# Editing a minibinder against the methyltransferase RsmG

The target is RsmG, a bacterial enzyme that methylates a guanine in 16S rRNA, and the binder is a 93-residue miniprotein. All structures here are computed, and every verdict on binding comes from a prediction of interface quality, with nothing measured.

Target sequence: MTPQQFYEALKEFGIELTEEQKWQLHRYFELLVEWNEKMNLTGITEVNEVYLKHFYDSLLAFLMFKDINKCESLCDVGSGAGFPALPVKIVYPHLKMDLVDSLGKRVNFLNHVIAETKLQNIKAYHSRAEEYADKHRESFDIVTARAVAR

Starting binder: KKKKKEEEEEEEEELEEIVKLLLRLKKKGGVRLYLIFTWYNADEEEEVEVIVFKAKGGKDDVKKKVKKVVKKHKKKAKKNKLKANVYFIFIND

The predicted pose of the binder on its target:
């Protein structure tokens, strides 16, 4: 899936990305590849694979959800390289987000991406997920986690 | 055979912990669940399956339904020797 094919796919769901959102996705891709040299964030770094396997896959359920505009908050647990949270934030910038990861280097990467892409109302937290949940009980409209099945 | 069963039990326990954690963070109320399974076929084309359901029976009902769906789709991916990703998206309803 090329970046252009990705934009066209979102139009089929009634989403037309702004030039800023397109730039944010591309900048995120560049940062992902750059930091992956140091941190092993992902095994997938080819642009067309990233747009399909990371960006589009992160969005699938949200593209199908009609009432997403009524939601205001999201917590992503074990955010890692930022999937699904960062692609969702770029496409649905109205969502206030907390990203939680137990690895400080991953939190540093996430907050660097947030700063570089100028995303607002989003922050990554260095915390164990259970500790974070105990302090933020029943606080979010949307909660997400990613697992790899073998 | 015994080692595979222990791995399945650990995976089910991890799944239950993820569900507990997400329900702890989500606002009170009903839940709409999206489970997204992705894998790659023999031609390296991505295949995607989205399972959507609502849960009314509380956290134990949510856990049972999620475990059933994940187990079924893991069997499908493993049978075809495919790597699958699972996204859990719990939305306050």
């Amino acid at each position: 899936m090329t970046p252009q094919q990705f934009y066209e796919a979102l139009k089929e769901f009634g989403i037309e990305l702004t030039e800023e959102q397109k730039w944010q996705l591309h900048r995120y891709f560049e940062l992902l590849v750059e930091w992956n040299e140091k941190m092993n964030l992902t095994g997938i770094t080819e642009v067309n694979e990233v747009y399909l396997k990371h960006f589009y896959d992160s969005l699938l359920a949200f593209l199908m959800f009609k009432d997403i505009n009524k939601c205001e908050s999201l917590c992503d647990v074990g955010s890692g390289a930022g999937f699904p949270a960062l692609p969702v934030k770029i496409v649905y910038p109205h969502l206030k987000m907390d990203l939680v990861d137990s690895l400080g280097k991953r939190v540093n990467f996430l907050n660097h991406v947030i700063a570089e892409t100028k995303l607002q109302n989003i922050k990554a937290y260095h915390s164990r997920a259970e500790e974070y949940a105990d302090k933020h009980r029943e606080s979010f409209d949307i909660v997400t986690a990613r697992a790899v099945a073998r | 055979k015994k080692k595979k069963k222990e791995e399945e039990e650990e995976e089910e326990e991890e799944l239950e912990e993820i569900v507990k954690l997400l329900l702890r963070l989500k606002k009170k109320g009903g839940v709409r669940l999206y489970l997204i399974f992705t894998w790659y076929n023999a031609d390296e084309e991505e295949e995607v399956e989205v399972i959507v359901f609502k849960a009314k029976g509380g956290k134990d009902d949510v856990k049972k339904k999620v475990k059933k769906v994940v187990k079924k789709h893991k069997k499908k991916a493993k049978k075809n020797k495919l790597k699958a990703n699972v996204y859990f998206i719990f939305i306050n309803d």

The binder's third strand pairs, backbone to backbone, with the target stretch from D141 to A149. Its first helix lays L21, L22 and L25 against a largely nonpolar patch that includes target C75, V77, A133 and V143. Its first two strands face the target helix bearing K53, D57 and A61. Each mutant is compared with the parent, the best design so far.

## L22Y/R24K/Y40K/I89L

This mutant underperforms the parent badly in silico and cannot be placed reliably on the target. In the parent, binder L22 and I89 approach target T144, R24 forms a salt bridge with target D134, and Y40 meets target K53. Tyrosine may crowd the space around position 22, but the edits cannot be separated.

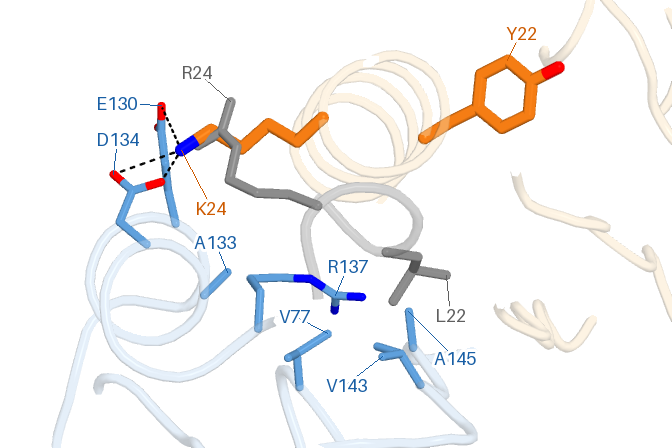
R24K and L22Y near target D134 and V143, with old side chains in gray, new ones in orange and target residues in blue. Only one of the repeated predictions is pictured each time, with dashes for its possible hydrogen bonds; the text counts only contacts that most of the models share.

## L22I/Y34F/Y87F/F90M

The modelled interaction gets weaker. Binder I22 no longer reaches target V77 or T144, and M90 keeps its backbone hydrogen bond to target V143 but loses the side-chain contact. Both new phenylalanines retain their partners, with F34 adding target F65. Thinner packing around target V143 is a plausible cause.

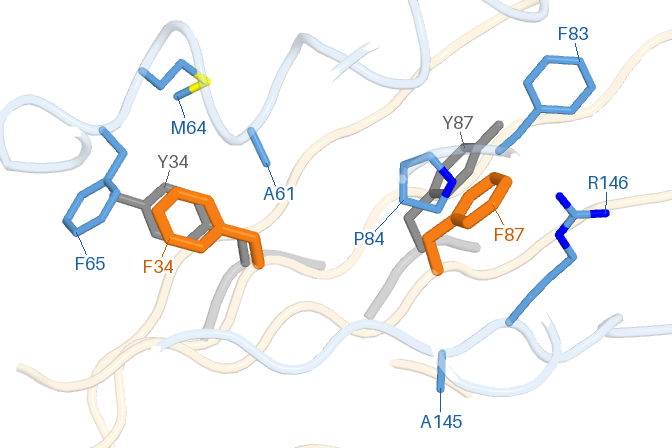
Y87F and Y34F with target A61, F65, P84 and R146.

## R24K/L25A/A84R/F88I

Predicted binding falls sharply, leaving no trustworthy arrangement to inspect. The parent's L25 nestles among target C75, A133, H136 and F140, a space alanine could hardly fill. Binder A84 and F88 both take part in the strand pairing, so there are several suspects.

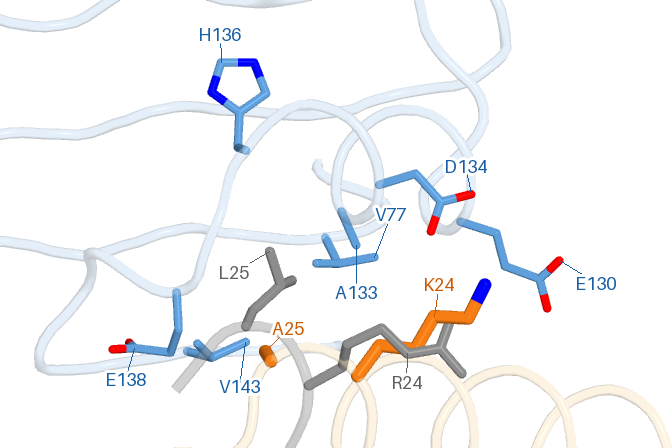
L25A and R24K beside target A133, D134, H136 and E138.

## L22E/L25M

The pair underperforms in silico. Binder E22 gives up leucine's hold on target V77 and V143 through A145, as one might expect of a charge facing nonpolar surface. M25 touches target F140 and V143 but loses the backbone hydrogen bonds to the target's E138–F140 loop. Either loss could matter.

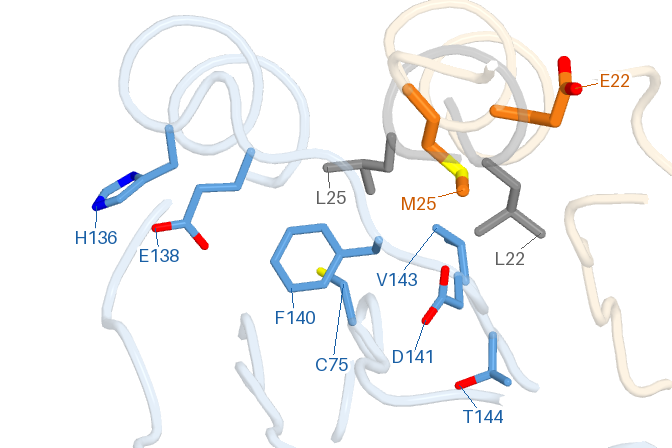
L25M and L22E near target C75, F140, V143 and T144.

## E46S

The modelled interaction is essentially unchanged. Serine removes a negative charge from the binder's second strand, close to target D57, and only grazes target K53. The apparent repulsion may cost little, or its relief may be offset by lost contacts, such as binder Y40 with target K53.

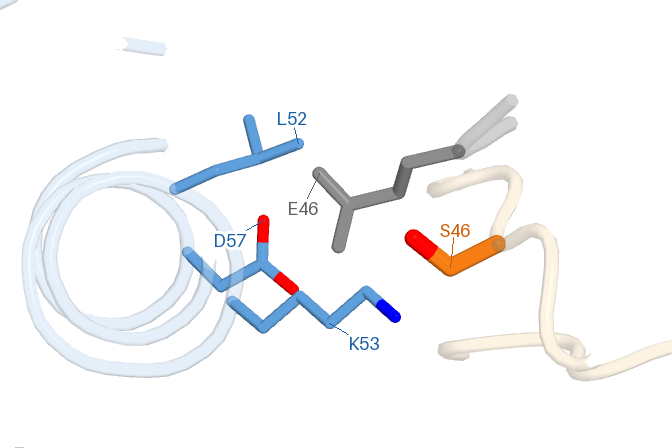
E46S beside target L52, K53 and D57.

## N92P

The modelled interaction gets stronger, and this mutant becomes the parent. At the end of the binder's third strand, asparagine forms a backbone hydrogen bond with target D141. Proline loses that bond but stays against D141 and adds target C71. Its rigid, nonpolar ring may suit the strand's end, although contacts elsewhere shift too.

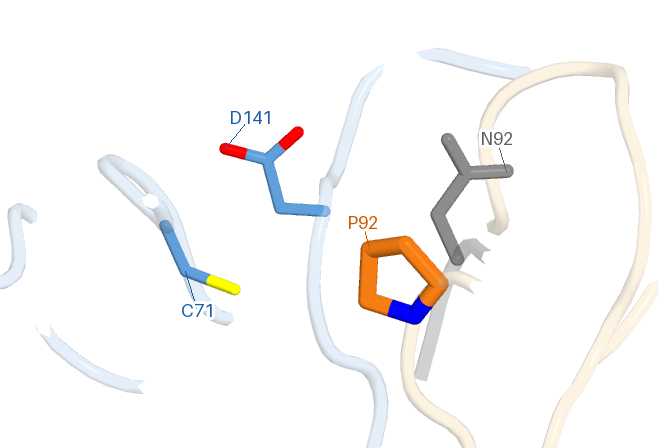
N92P with target C71 and D141.

## L25A

In silico, this single edit underperforms by a wide margin, and the binder finds no dependable position. Leucine at the end of the first helix contacts target C75, Y132, A133, H136 and F140. Trimming it to a methyl group probably empties this pocket, which could also account for the earlier mutant containing L25A.

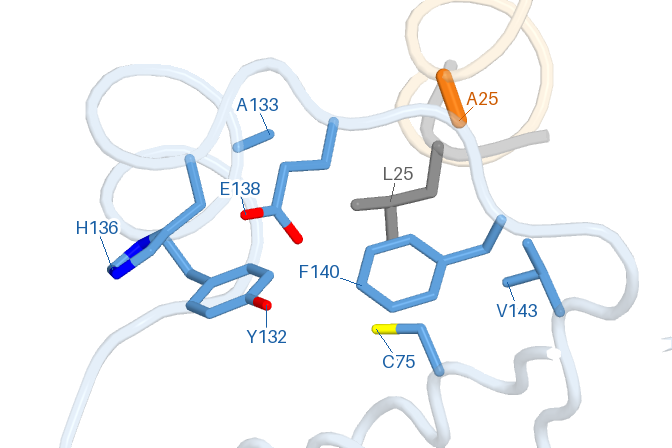
L25A among target C75, Y132, A133, H136 and F140.

## R24Y/N85Q

The modelled interaction becomes much weaker, with no credible placement. Tyrosine cannot reproduce the salt bridge from binder R24 to target D134, while glutamine's extra length may disturb the hydrogen bond from binder N85 to target R146. Neither explanation is tested separately.

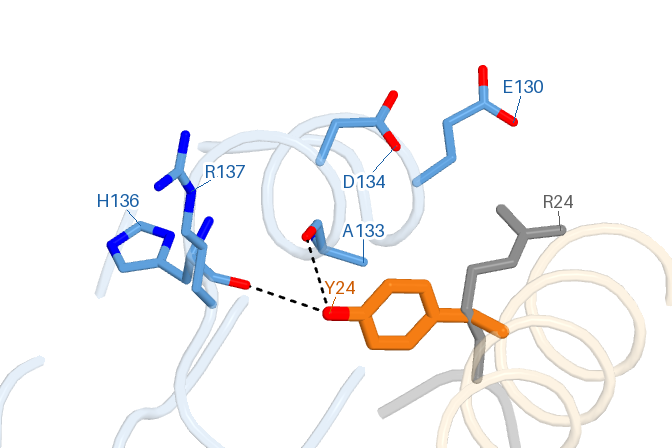
R24Y near target A133, D134 and R137.

## L25Y

This mutant falls far behind the parent in silico, and its position on the target is uncertain. Tyrosine brings a broad ring and a hydroxyl to the pocket by target C75 and F140. Since both shrinking and enlarging leucine are costly, the pocket seems to select for shape as well as nonpolar character.

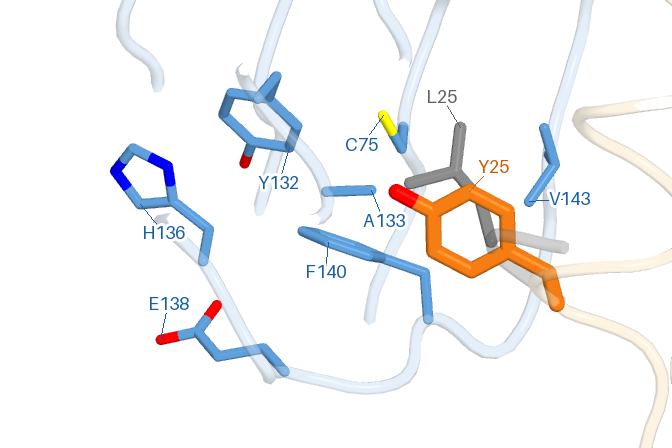
L25Y among target C75, Y132, A133 and F140.

## R24K/Y34F/Y87L/I91V

Together these edits outperform the parent in silico, and all are carried forward. Binder K24 preserves the salt bridge to target D134, and F34 trades target M64 for F65 while staying on A61. L87 remains against target P84 and R146, though without tyrosine's hydrogen bond or its contact with target D57. V91 keeps target F65 and I142.

The contacts single out no cause for the gain. R24K and Y34F also appear in earlier losing mutants, a reminder that a group's result says little about each member.

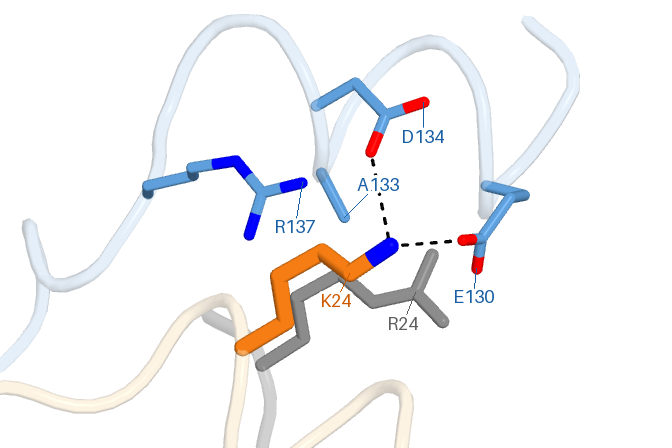
R24K with target E130, A133, D134 and R137.

## L22Y/K28S/F34L/F88T

A large drop in predicted binding follows, and no reliable complex emerges. The parent's F34 lies against target A61 and F65, and its F88 against target A145, so both edits remove an interface ring. Binder K28 normally touches target E138. L22Y again accompanies a steep loss, but again in company.

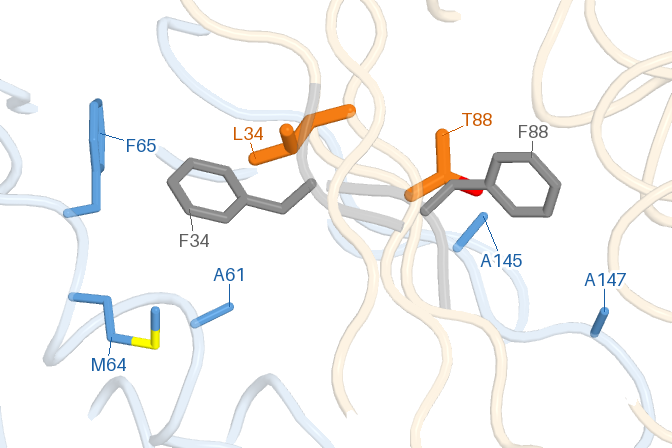
F88T and F34L near target A61, F65, A145 and A147.

## K74R/A84L

With this pair the modelled interaction gets stronger, giving a new parent. Binder R74, in the second helix, loses lysine's contact with target R150, and L84 loses the backbone hydrogen bond to target A149. Both merely brush the region around target V148. Meanwhile binder F88 gains target R146 and A147, and F34 gains target M64, so the benefit may come indirectly from better seating.

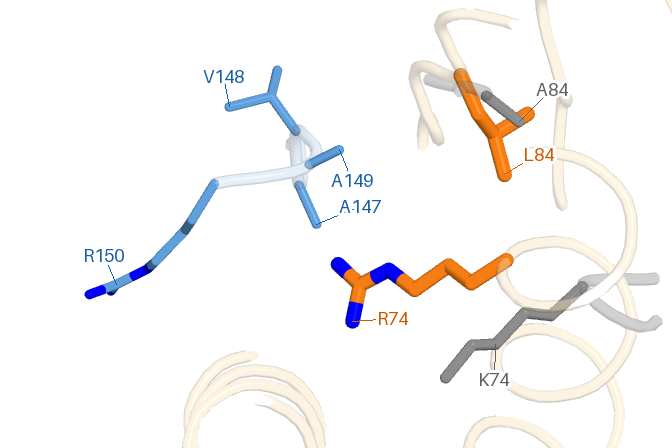
A84L and K74R beside target A147, V148, A149 and R150.

## L21I/K26F/R32I/F90L

The mutant underperforms in silico. Binder I21 adds target E130, F26 adds target D141, L90 stays on target V143, and I32 loses only a faint touch on target F65. Nearby, binder L25 loses its backbone bond to target E138, and K27 leaves target S139. The loop after the first helix may sit less well, but the contacts give no clear answer.

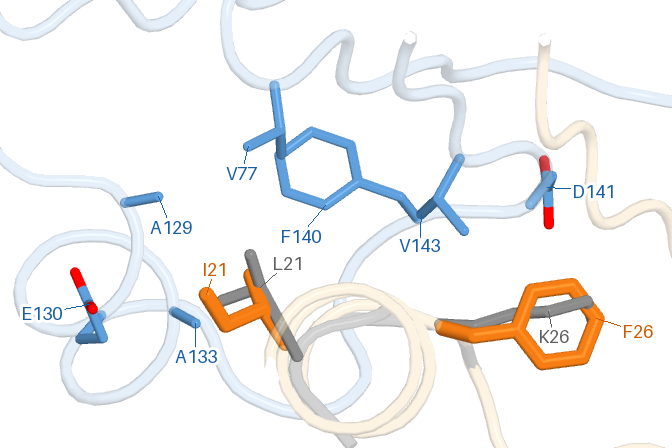
L21I and K26F near target V77, A129, D141 and V143.

## L21I

On its own, this edit roughly matches the parent in silico. Isoleucine keeps target V77 and A129 and adds E130, so either isomer appears to fit. Binder L25 again loses its bond to target E138, which makes both that loss and L21I unlikely explanations for the previous result.

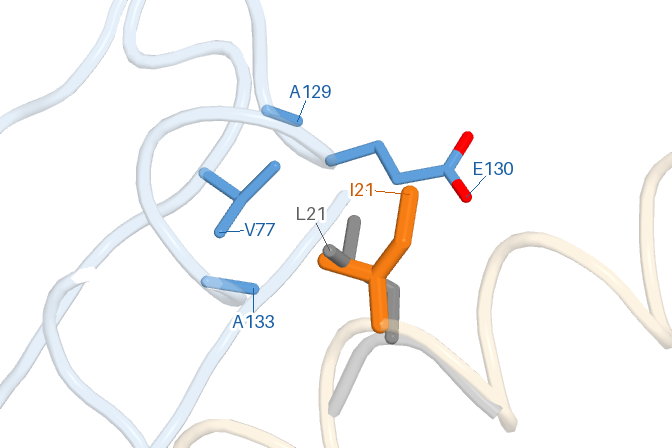
L21I with target V77, A129, E130 and A133.

## K26E/V91S

Here the modelled interaction gets far weaker. Binder E26 still touches target V143, but reverses a charge near the acidic target D141. Small, polar S91 loses target I142, and binder F34 comes away from target M64 and F65. Charge repulsion and a loosened nonpolar cluster are both plausible.

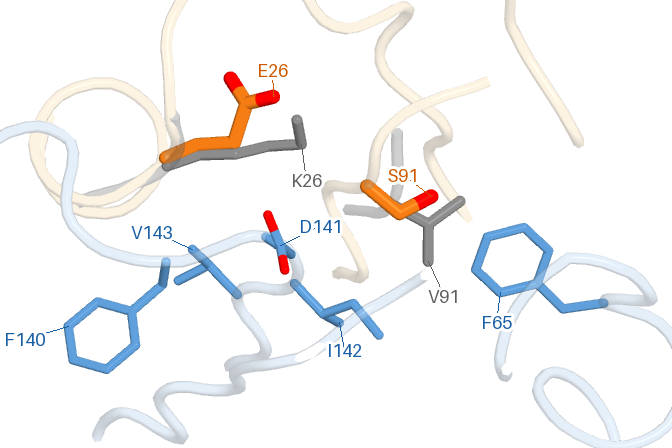
K26E and V91S near target F65, D141, I142 and V143.

## L21I/N85E

Predicted binding stays about level. Binder I21 behaves as before, while E85 goes from asparagine's light touch to a salt bridge with target R146 and firmer contact with target V148. Binder F88 loses R146 at the same time, so the ion pair may simply replace one useful contact with another.

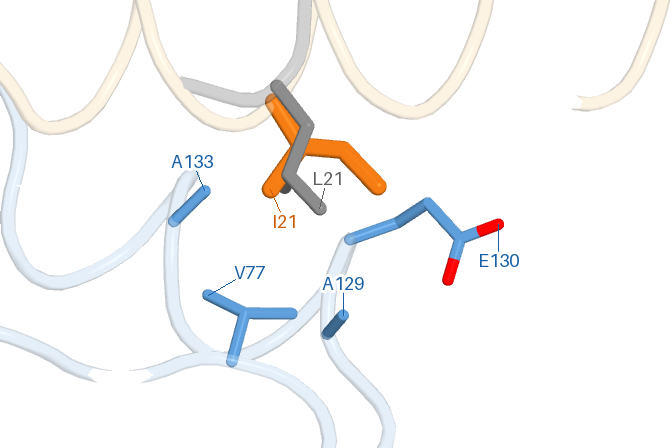
L21I beside target V77, A129 and E130.

## F88E

This edit alone makes the modelled interaction much weaker. Binder F88 covers target A145, R146 and A147 and forms a backbone hydrogen bond with A145. Glutamate loses all of this and touches target P84 instead. The isoleucine and threonine versions also fared poorly, though among other edits, suggesting that a large nonpolar ring helps seat the strand.

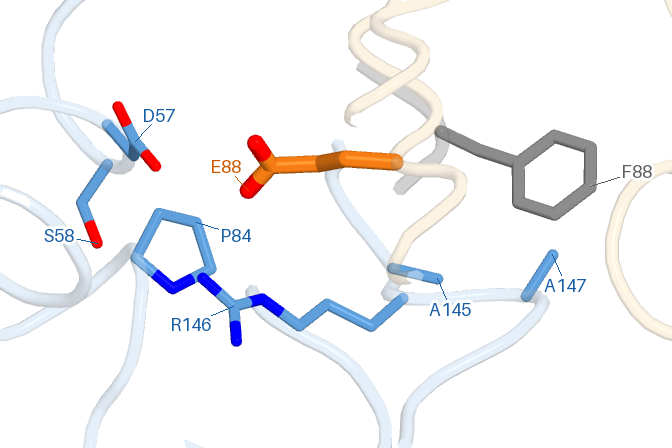
F88E near target P84, A145, R146 and A147.

## L25M/K26E

The combination underperforms heavily in silico. Binder M25 retains target C75, A133 and F140 and adds Y132, losing only the backbone bond to target E138, while E26 stays on target V143. Such modest changes hardly explain the drop. An acid near target D141 is a suspect, but K26E is never tested alone, and L25M also appears in another losing pair.

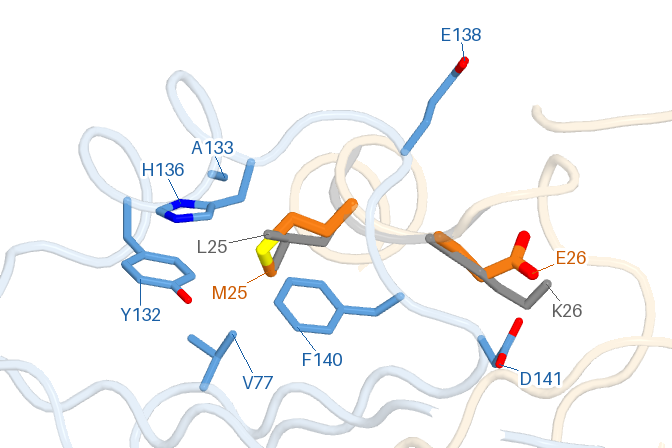
L25M and K26E with target Y132, A133, F140 and D141.

## The resulting design

The best design carries R24K/Y34F/K74R/A84L/Y87L/I91V/N92P. It far outperforms the starting binder in silico, and its interface is predicted with confidence.

Final binder: KKKKKEEEEEEEEELEEIVKLLLKLKKKGGVRLFLIFTWYNADEEEEVEVIVFKAKGGKDDVKKKVKKVVKKHRKKAKKNKLKLNVLFIFVPD

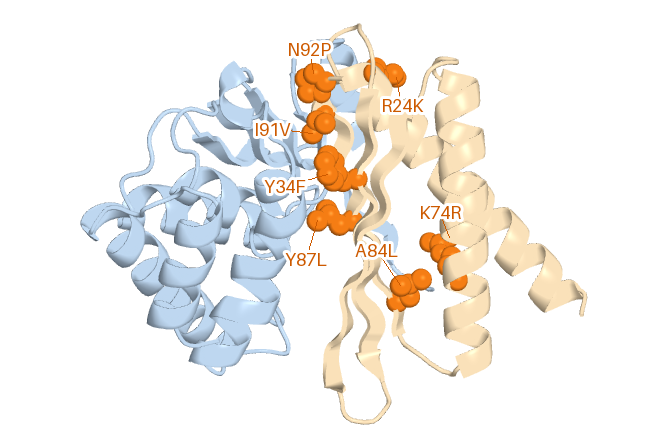
The whole final complex, with the target in pale blue, the binder in pale orange and side chains that differ from the start as orange spheres.

## What this target wants from a binder

The predictions favor a binder strand that pairs with target V143, A145 and A147 and presents nonpolar side chains. Phenylalanine at binder position 88 has the clearest support, and proline helps at 92. The best design also uses L87, I89, F90 and V91, with F34 covering target A61, M64 and F65, though these are not tested singly.

On the first helix, the predictions favor leucine at 25, in the pocket by target C75, A133 and F140. Position 21 accepts leucine or isoleucine, and every mutant replacing L22 fares worse. A positive residue at 24 maintains the salt bridge to target D134. Binder positions 46 and 85 seem more permissive.

The edits most clearly disfavored are alanine or tyrosine at binder position 25 and glutamate at 88. On evidence from combined edits only, the predictions also argue against glutamate at 22 or 26, tyrosine at 22 or 24, methionine at 25 and serine at 91.